Nanobody variants against a Leucobacter helix-turn-helix protein

The target is a helix-turn-helix protein from Leucobacter, or possibly one domain of it. Its binding site combines a helical surface with two loops, mixing hydrophobic and charged side chains.

Target sequence: MVPRLHSPAAKTIGLRIREARQALGISMEDLSHLSELSLTSVGKIERGTQSPSAETLVRIASVLEIDPGSLISGLTSRDFGQRSRQYTAREFLREQRAREGAGEDGAAENGTPYRAEPDAS

Starting nanobody (VHH) sequence: QLQLVESGGGLVQAGGSLRLSCTASGSTDAMGWFRQGPGKEREFVAVIRWEDGSTYYVDSVKGRFTISRDNAKNTLYLQMNSLKSEDTAVYYCAAMVSEGGILKRYWGKGTRVTVSS

Co-folded model of the target and the binder:
Amino acid sequence: MVPRLHSPAAKTIGLRIREARQALGISMEDLSHLSELSLTSVGKIERGTQSPSAETLVRIASVLEIDPGSLISGLTSRDFGQRSRQYTAREFLREQRAREGAGEDGAAENGTPYRAEPDAS
Amino acid sequence: QLQLVESGGGLVQAGGSLRLSCTASGSTDAMGWFRQGPGKEREFVAVIRWEDGSTYYVDSVKGRFTISRDNAKNTLYLQMNSLKSEDTAVYYCAAMVSEGGILKRYWGKGTRVTVSS
């Protein structure tokens, strides 16, 4: 039975941890001991079948003396099994301005109103 | 920023040998070799720590590959003997370098090794 990936991001994080550890020439047993994580957890994290908590990620990075940010750099919410639609705050604000500038309160006049809710915040 | 330049790749018949080189533009805390075969993830091959000379190898290359260094030239070597078709890959030099108290990993552009049967 082949363990399933937790997410594409977990695979990437795990690979980055493994490559950093290997580039320093230390074993998974060494990393387990130094980071105070079980060998099973280290193995799952490196293979991407377990996503590390932020604390675990920082602990591993501290042991390896690397920037913990380097382990997640470039990842987005889509890499964690995000929903099909993804908005940034900027996209949200653009949509909000476009609706306010377009006067989208006209639905009541056309006889298909959404429930009466405030038009503006 | 640190630069790593690999050389020594090429085409070789199974059972043959190649020697890869990697020259670093400055001091490193550790250097090693990784490789990426066709359609595969990049995998660890061998590493040597600059401080104490300790070496580690992936099991599949033990006894066939030897990692070594020349500190005067900031150059890492990989002697590859008894090559197999499974050794076909792009070989990447990697280094860990302390910058401001944080180790940063650097990669070379890679050198291609093709082992024909």

Residues are numbered sequentially along each chain, not by an antibody scheme. The target's helical surface includes Glu19, Ala20, Gln22, Ala23 and Leu24, and the loops begin at Gly25 and Glu65. Nothing here was measured: all structures and effects on binding are computed. Each variant is compared with the baseline, the best design up to that point.

What happens with M96R, which puts a charged arginine in place of the binder's methionine?

Result: The replacement is predicted to destabilize the complex. Met96 rests against target Ala23 and Leu24, whereas the arginine variant cannot be placed reliably. A charge probably suits this nonpolar patch poorly.

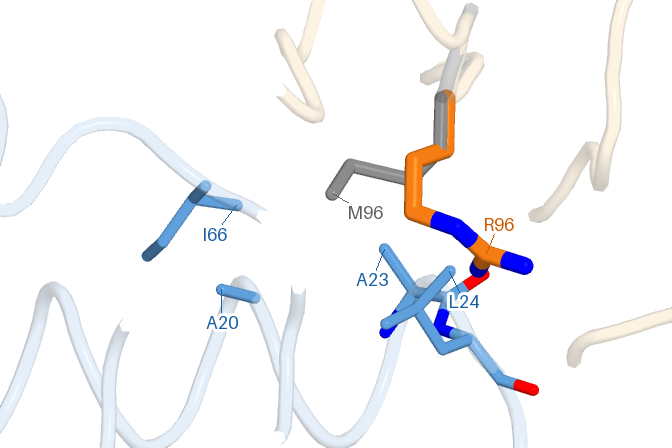
M96R laid onto the baseline pose, with the old side chain gray, the new one orange and target Ala20, Ala23, Leu24 and Ile66 blue. Dashes in these pictures mark polar contacts in a single prediction; some don't hold up in repeat predictions, and the text doesn't count them.

How does the binder fare with a larger hydrophobic side chain from A30I?

Result: It comes out behind in the prediction. Ala30 only grazes target Ala23, and with isoleucine the binding arrangement becomes uncertain. There may be less spare room here than the light contact suggests.

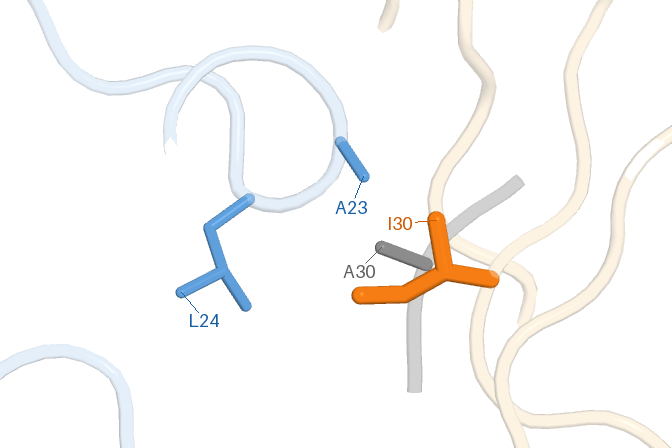
A30I beside target Ala23 and Leu24.

What is the effect of R49T, which trades a long, charged binder side chain for a short polar one?

Result: The complex is predicted to be destabilized. Arg49 makes only marginal contact with target Leu24, and the threonine variant yields no dependable structure, so the contacts do not explain the loss.

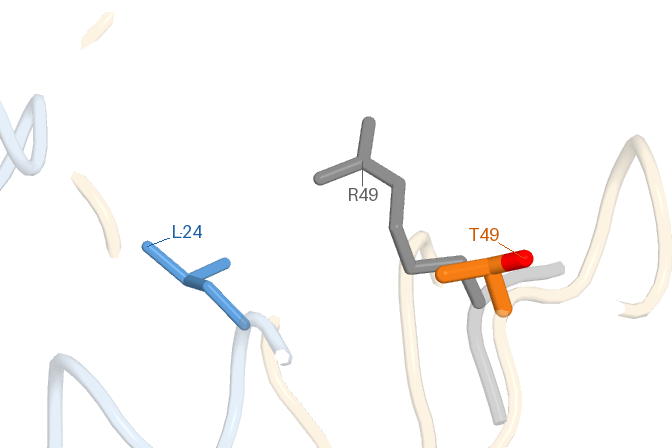
R49T superimposed on the baseline pose, near target Leu24.

Where does V47S, making a binder valine smaller and polar, leave the design?

Result: The prediction puts it behind the baseline. Val47 lies against target Ala23, while the serine variant has no well-defined placement. Losing valine's methyl groups may loosen that fit.

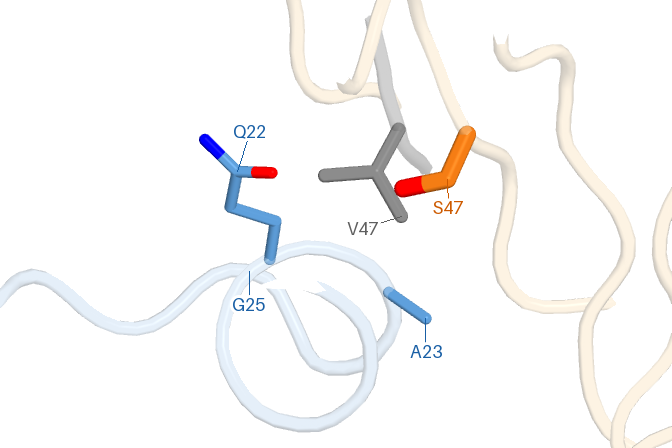
V47S with target Gln22, Ala23 and Gly25.

What about V47M, a longer nonpolar side chain at the same position?

Result: This is also predicted to destabilize the complex. Methionine has no reliable modelled contacts to compare with valine's against target Ala23. Hydrophobic character alone seems insufficient here.

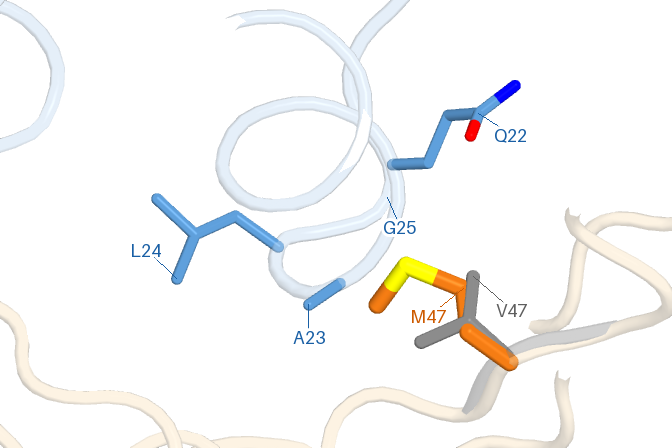
V47M overlaid on the baseline pose, alongside target Gln22 through Gly25.

How does R105Y, exchanging a binder arginine for an aromatic residue, compare?

Result: The variant comes out behind in the prediction. Arg105 lies along target Glu19 and Ala20 and hydrogen-bonds to the Glu19 backbone. Tyrosine leaves the docking unresolved, perhaps because a rigid ring cannot follow the helix as a flexible chain can.

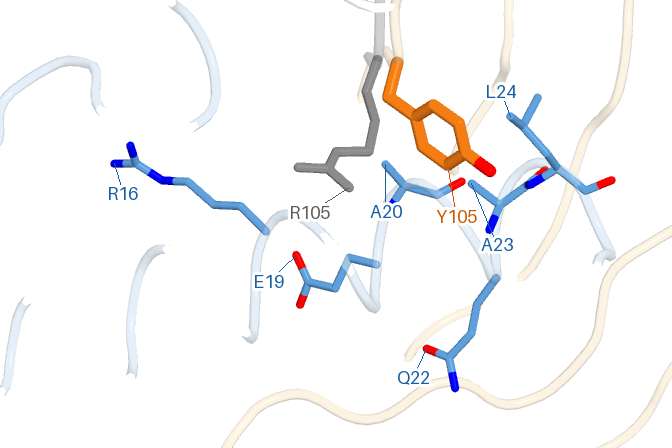
R105Y laid onto the baseline pose, with target residues including Arg16, Glu19, Ala20 and Ala23.

What follows from Y56K, which turns a binder tyrosine into lysine?

Result: It is predicted to stabilize the complex, and Y56K joins the baseline. Tyr56 has no consistent contact with the target, whereas Lys56 reaches target Gly25. A slender, flexible chain plausibly settles more easily against this loop, where glycine leaves the backbone accessible.

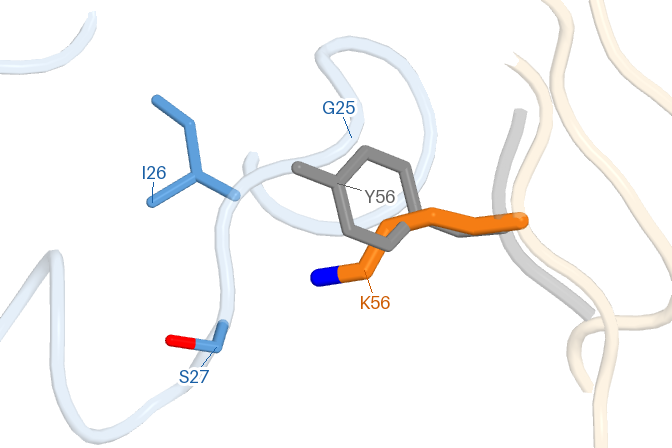
Y56K next to target Gly25, Ile26 and Ser27.

With Lys56 in place, what does reversing a binder charge through R105D do?

Result: The design comes out far behind in the prediction. In this baseline, Arg105 touches target Glu19 and Ala20 and hydrogen-bonds to the backbone of target Arg16. The aspartate variant cannot be positioned with confidence. Its short side chain may forfeit the packing while bringing a negative charge near Glu19.

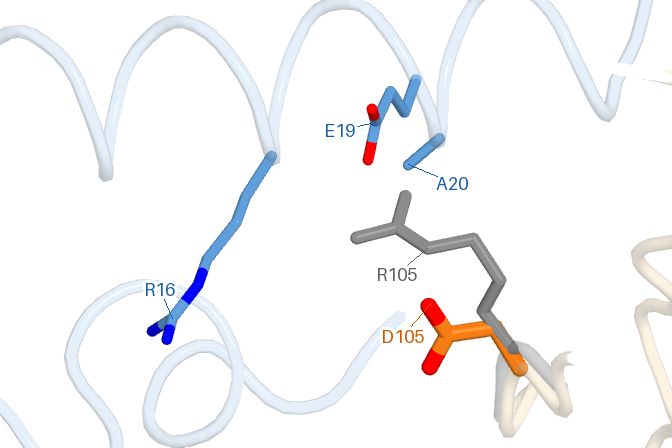
R105D with target Arg16, Glu19 and Ala20.

How does V47I, adding a single carbon to the binder, affect the complex?

Result: It is predicted to destabilize it greatly. Valine's contact with target Ala23 gives way to an uncertain binding mode. Since isoleucine is also branched and nonpolar, a tight limit on size is the likely cause.

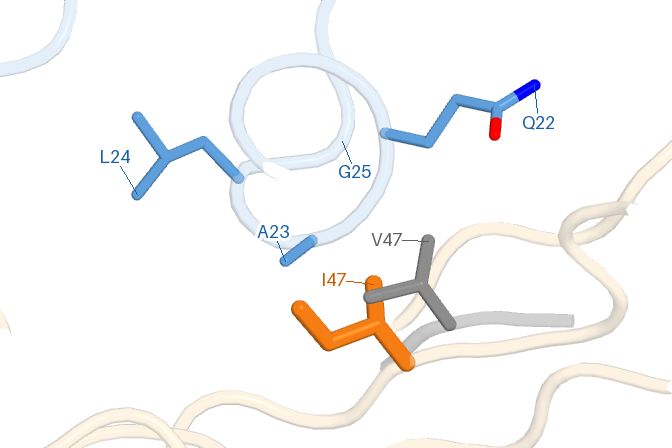
V47I beside target Gln22, Ala23, Leu24 and Gly25.

How does V47S fare now that the binder carries Lys56?

Result: It again comes out behind in the prediction. Ser47 keeps valine's contact with target Ala23 and adds a hydrogen bond to the backbone of target Gln22, but binder Arg105 no longer rests on target Glu19. The added bond apparently does not make up for poorer packing.

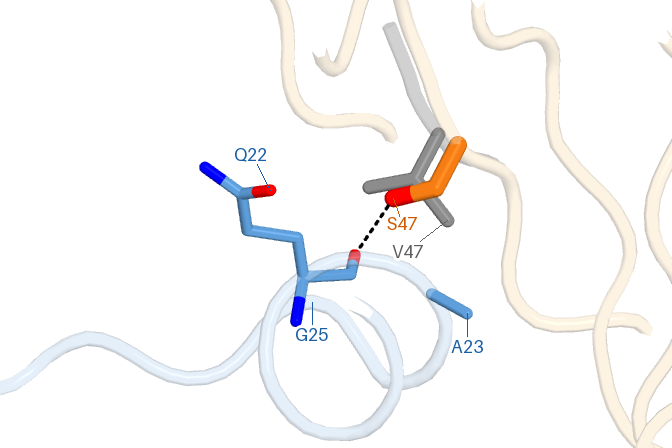
V47S in the Lys56 binder, with target Gln22, Ala23 and Gly25.

What comes of K56H, placing histidine at binder position 56?

Result: A large destabilization is predicted. Lys56 leans on target Gly25, while the histidine variant finds no trustworthy placement. Taken with tyrosine, this suggests that rings serve less well here than lysine's flexible reach or positive charge.

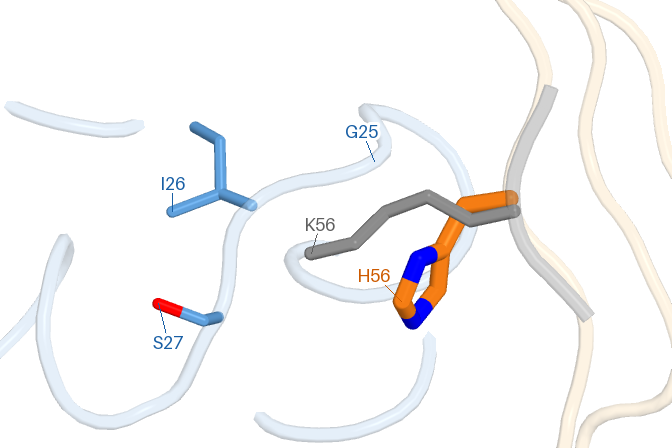
K56H superimposed on the baseline pose, near target Gly25, Ile26 and Ser27.

How does I102F, swapping a binder isoleucine for phenylalanine, turn out?

Result: The variant comes out ahead in the prediction, making Y56K/I102F the baseline. Ile102 contacts target Ile66 and Asp67, and Phe102 keeps both while extending to Pro68. The broad ring probably helps by covering more surface, and aromatic faces often pair well with proline.

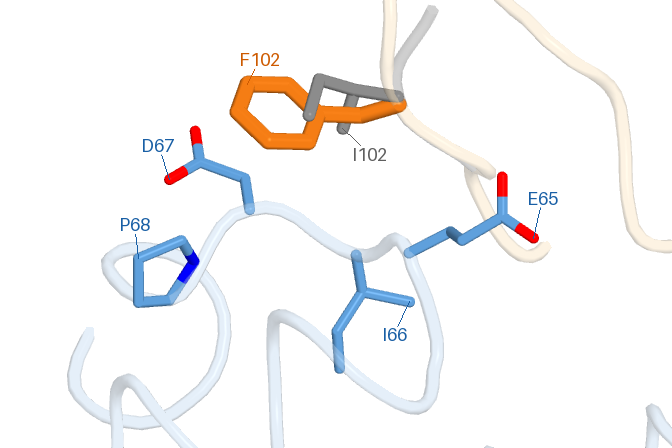
I102F alongside target Glu65, Ile66, Asp67 and Pro68.

What does the charge reversal R49E do to this binder?

Result: It is predicted to destabilize the complex. Arg49 now sits against target Gly25, whereas Glu49 holds no lasting target contact. Binder Lys56 gains a hydrogen bond to the Gly25 backbone, which seems too little to compensate.

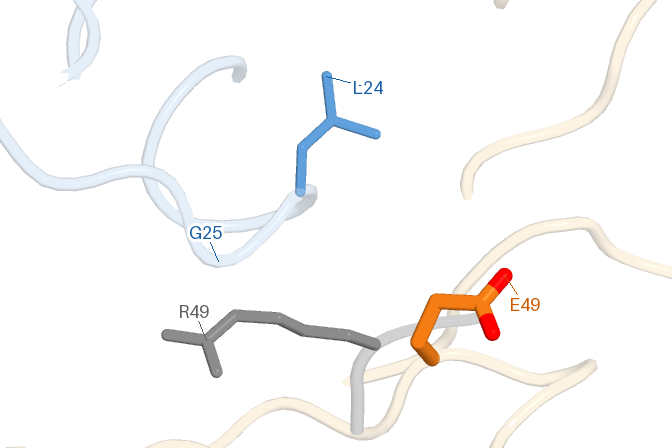
R49E near target Leu24 and Gly25.

What happens when L103N gives the binder a polar amide in place of leucine?

Result: The prediction leaves it far behind. Leu103 nestles against target Leu24 and Glu65, and its backbone hydrogen-bonds to that of Glu65. Asn103 retains both Glu65 interactions and adds a hydrogen bond to the backbone of target Leu64, but loses Leu24. Binder Phe102 also parts from target Pro68. The lost nonpolar contacts likely outweigh the new bond.

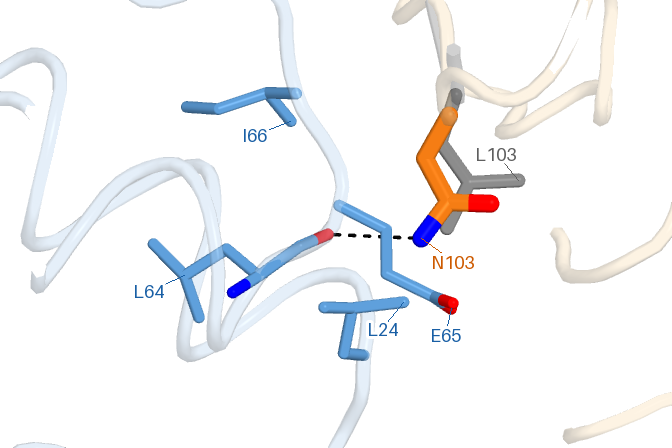
L103N with target Leu24, Leu64, Glu65 and Ile66.

How does R49G, removing the binder side chain altogether, compare?

Result: This replacement is predicted to destabilize the complex severely. Arg49 meets target Gly25 in the baseline, but with glycine the model cannot settle on an arrangement. As with threonine and glutamate, lost reach or positive charge may matter, and glycine could also loosen the binder's backbone.

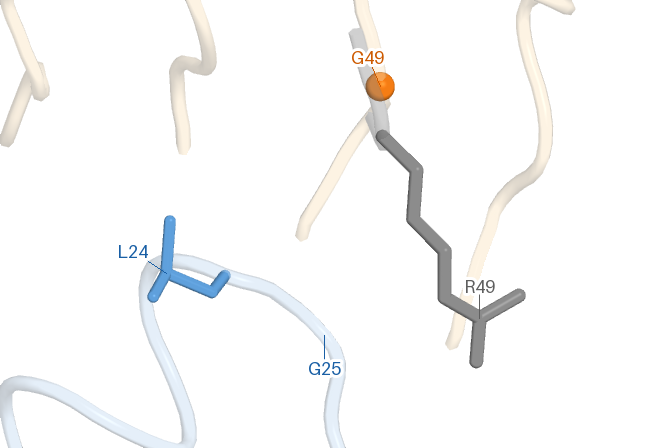
R49G overlaid on the baseline pose, by target Leu24 and Gly25.

What is the effect of L103D, an acidic residue at binder position 103?

Result: It comes out far behind in the prediction. Leucine's contacts with target Leu24 and Glu65 have no reliable counterpart in this variant. Like asparagine, aspartate is probably a poor partner for Leu24, and it may also repel Glu65.

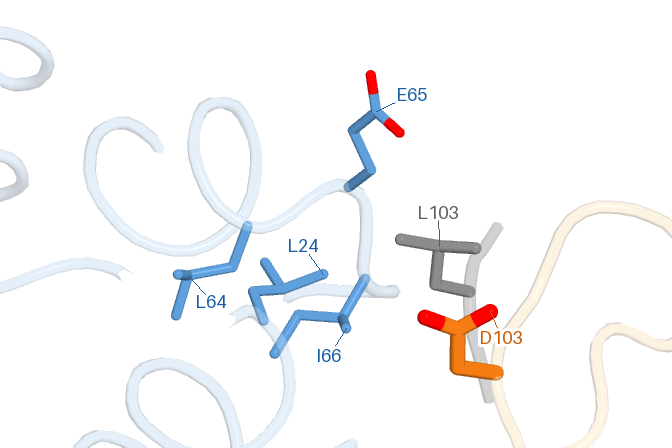
L103D beside target Leu24, Leu64, Glu65 and Ile66.

Where does V47T, exchanging a binder methyl group for a hydroxyl, stand?

Result: It comes out about level in the prediction, and the baseline keeps valine. Thr47 preserves the contact with target Ala23 and hydrogen-bonds to its backbone, while binder Arg105 loses its packing against target Glu19. Threonine has nearly valine's shape, which may explain why it is tolerated when serine, methionine and isoleucine are not.

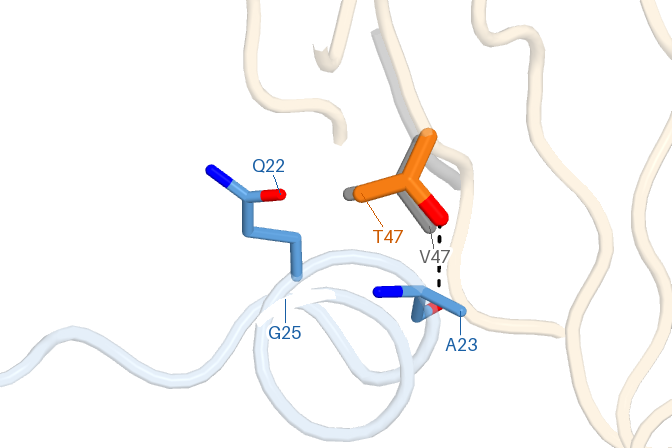
V47T with target Gln22, Ala23 and Gly25.

What does R105M, giving the binder an uncharged, unbranched side chain, do?

Result: It is predicted to stabilize the complex and is carried forward. Arg105 contacts target Glu19 and Ala20 and hydrogen-bonds to the Arg16 backbone. Met105 gives up that bond and Ala20, keeps Glu19 and gains Ala23. Given the tyrosine and aspartate results, a long, flexible chain along the helix appears to matter more than a positive charge.

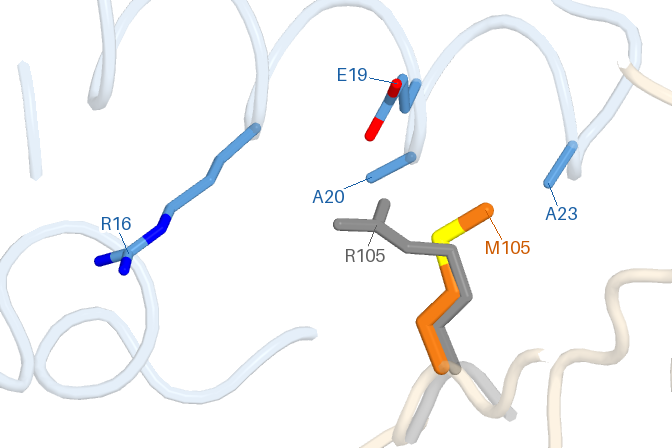
R105M near target Arg16, Glu19, Ala20 and Ala23.

The best design overall is Y56K/I102F/R105M, which comes out far ahead of the starting nanobody in the prediction and has a confidently modelled interface.

Final sequence: QLQLVESGGGLVQAGGSLRLSCTASGSTDAMGWFRQGPGKEREFVAVIRWEDGSTKYVDSVKGRFTISRDNAKNTLYLQMNSLKSEDTAVYYCAAMVSEGGFLKMYWGKGTRVTVSS

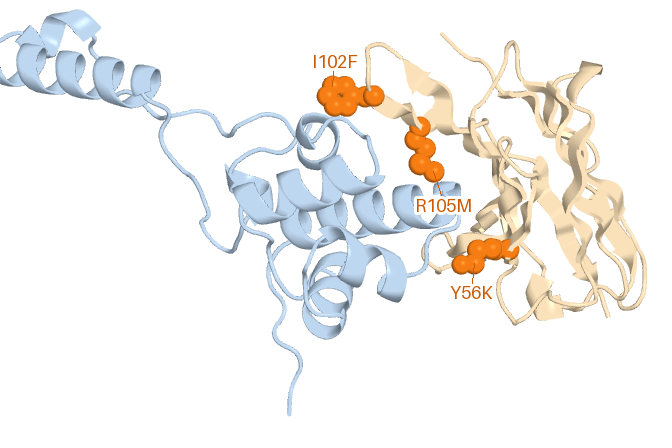
The whole final complex, with the target pale blue, the binder pale orange and the Y56K/I102F/R105M side chains as orange spheres.

Against this target, the predictions favor closely fitted nonpolar side chains around its Ala23 and Leu24. The binder supplies these through Met96, Leu103, a flexible methionine at 105 and a small branched residue at 47, where threonine does about as well as valine. Binder Phe34, Phe44 and Trp107 together cover target Glu19 and Gln22, while binder Glu41 and Arg42 form salt bridges with target Lys11 and Glu19, respectively. These five positions are never varied, so their individual worth is untested.

At the loops, the predictions favor binder Phe102 spanning target Ile66 to Pro68, next to the backbone hydrogen bond between binder Leu103 and target Glu65. They also favor binder Lys56, which in the final model both touches target Gly25 and hydrogen-bonds to its backbone. Binder Arg49 is preferred to every alternative tried, although its light, variable contacts do not fully explain why.

The binder changes to avoid, by these predictions, are extra bulk at 30 or 47, serine at 47, tyrosine or histidine at 56, arginine at 96, asparagine or aspartate at 103, and tyrosine or aspartate at 105. Where a variant gains a hydrogen bond at the expense of packing, it is not predicted to bind any better.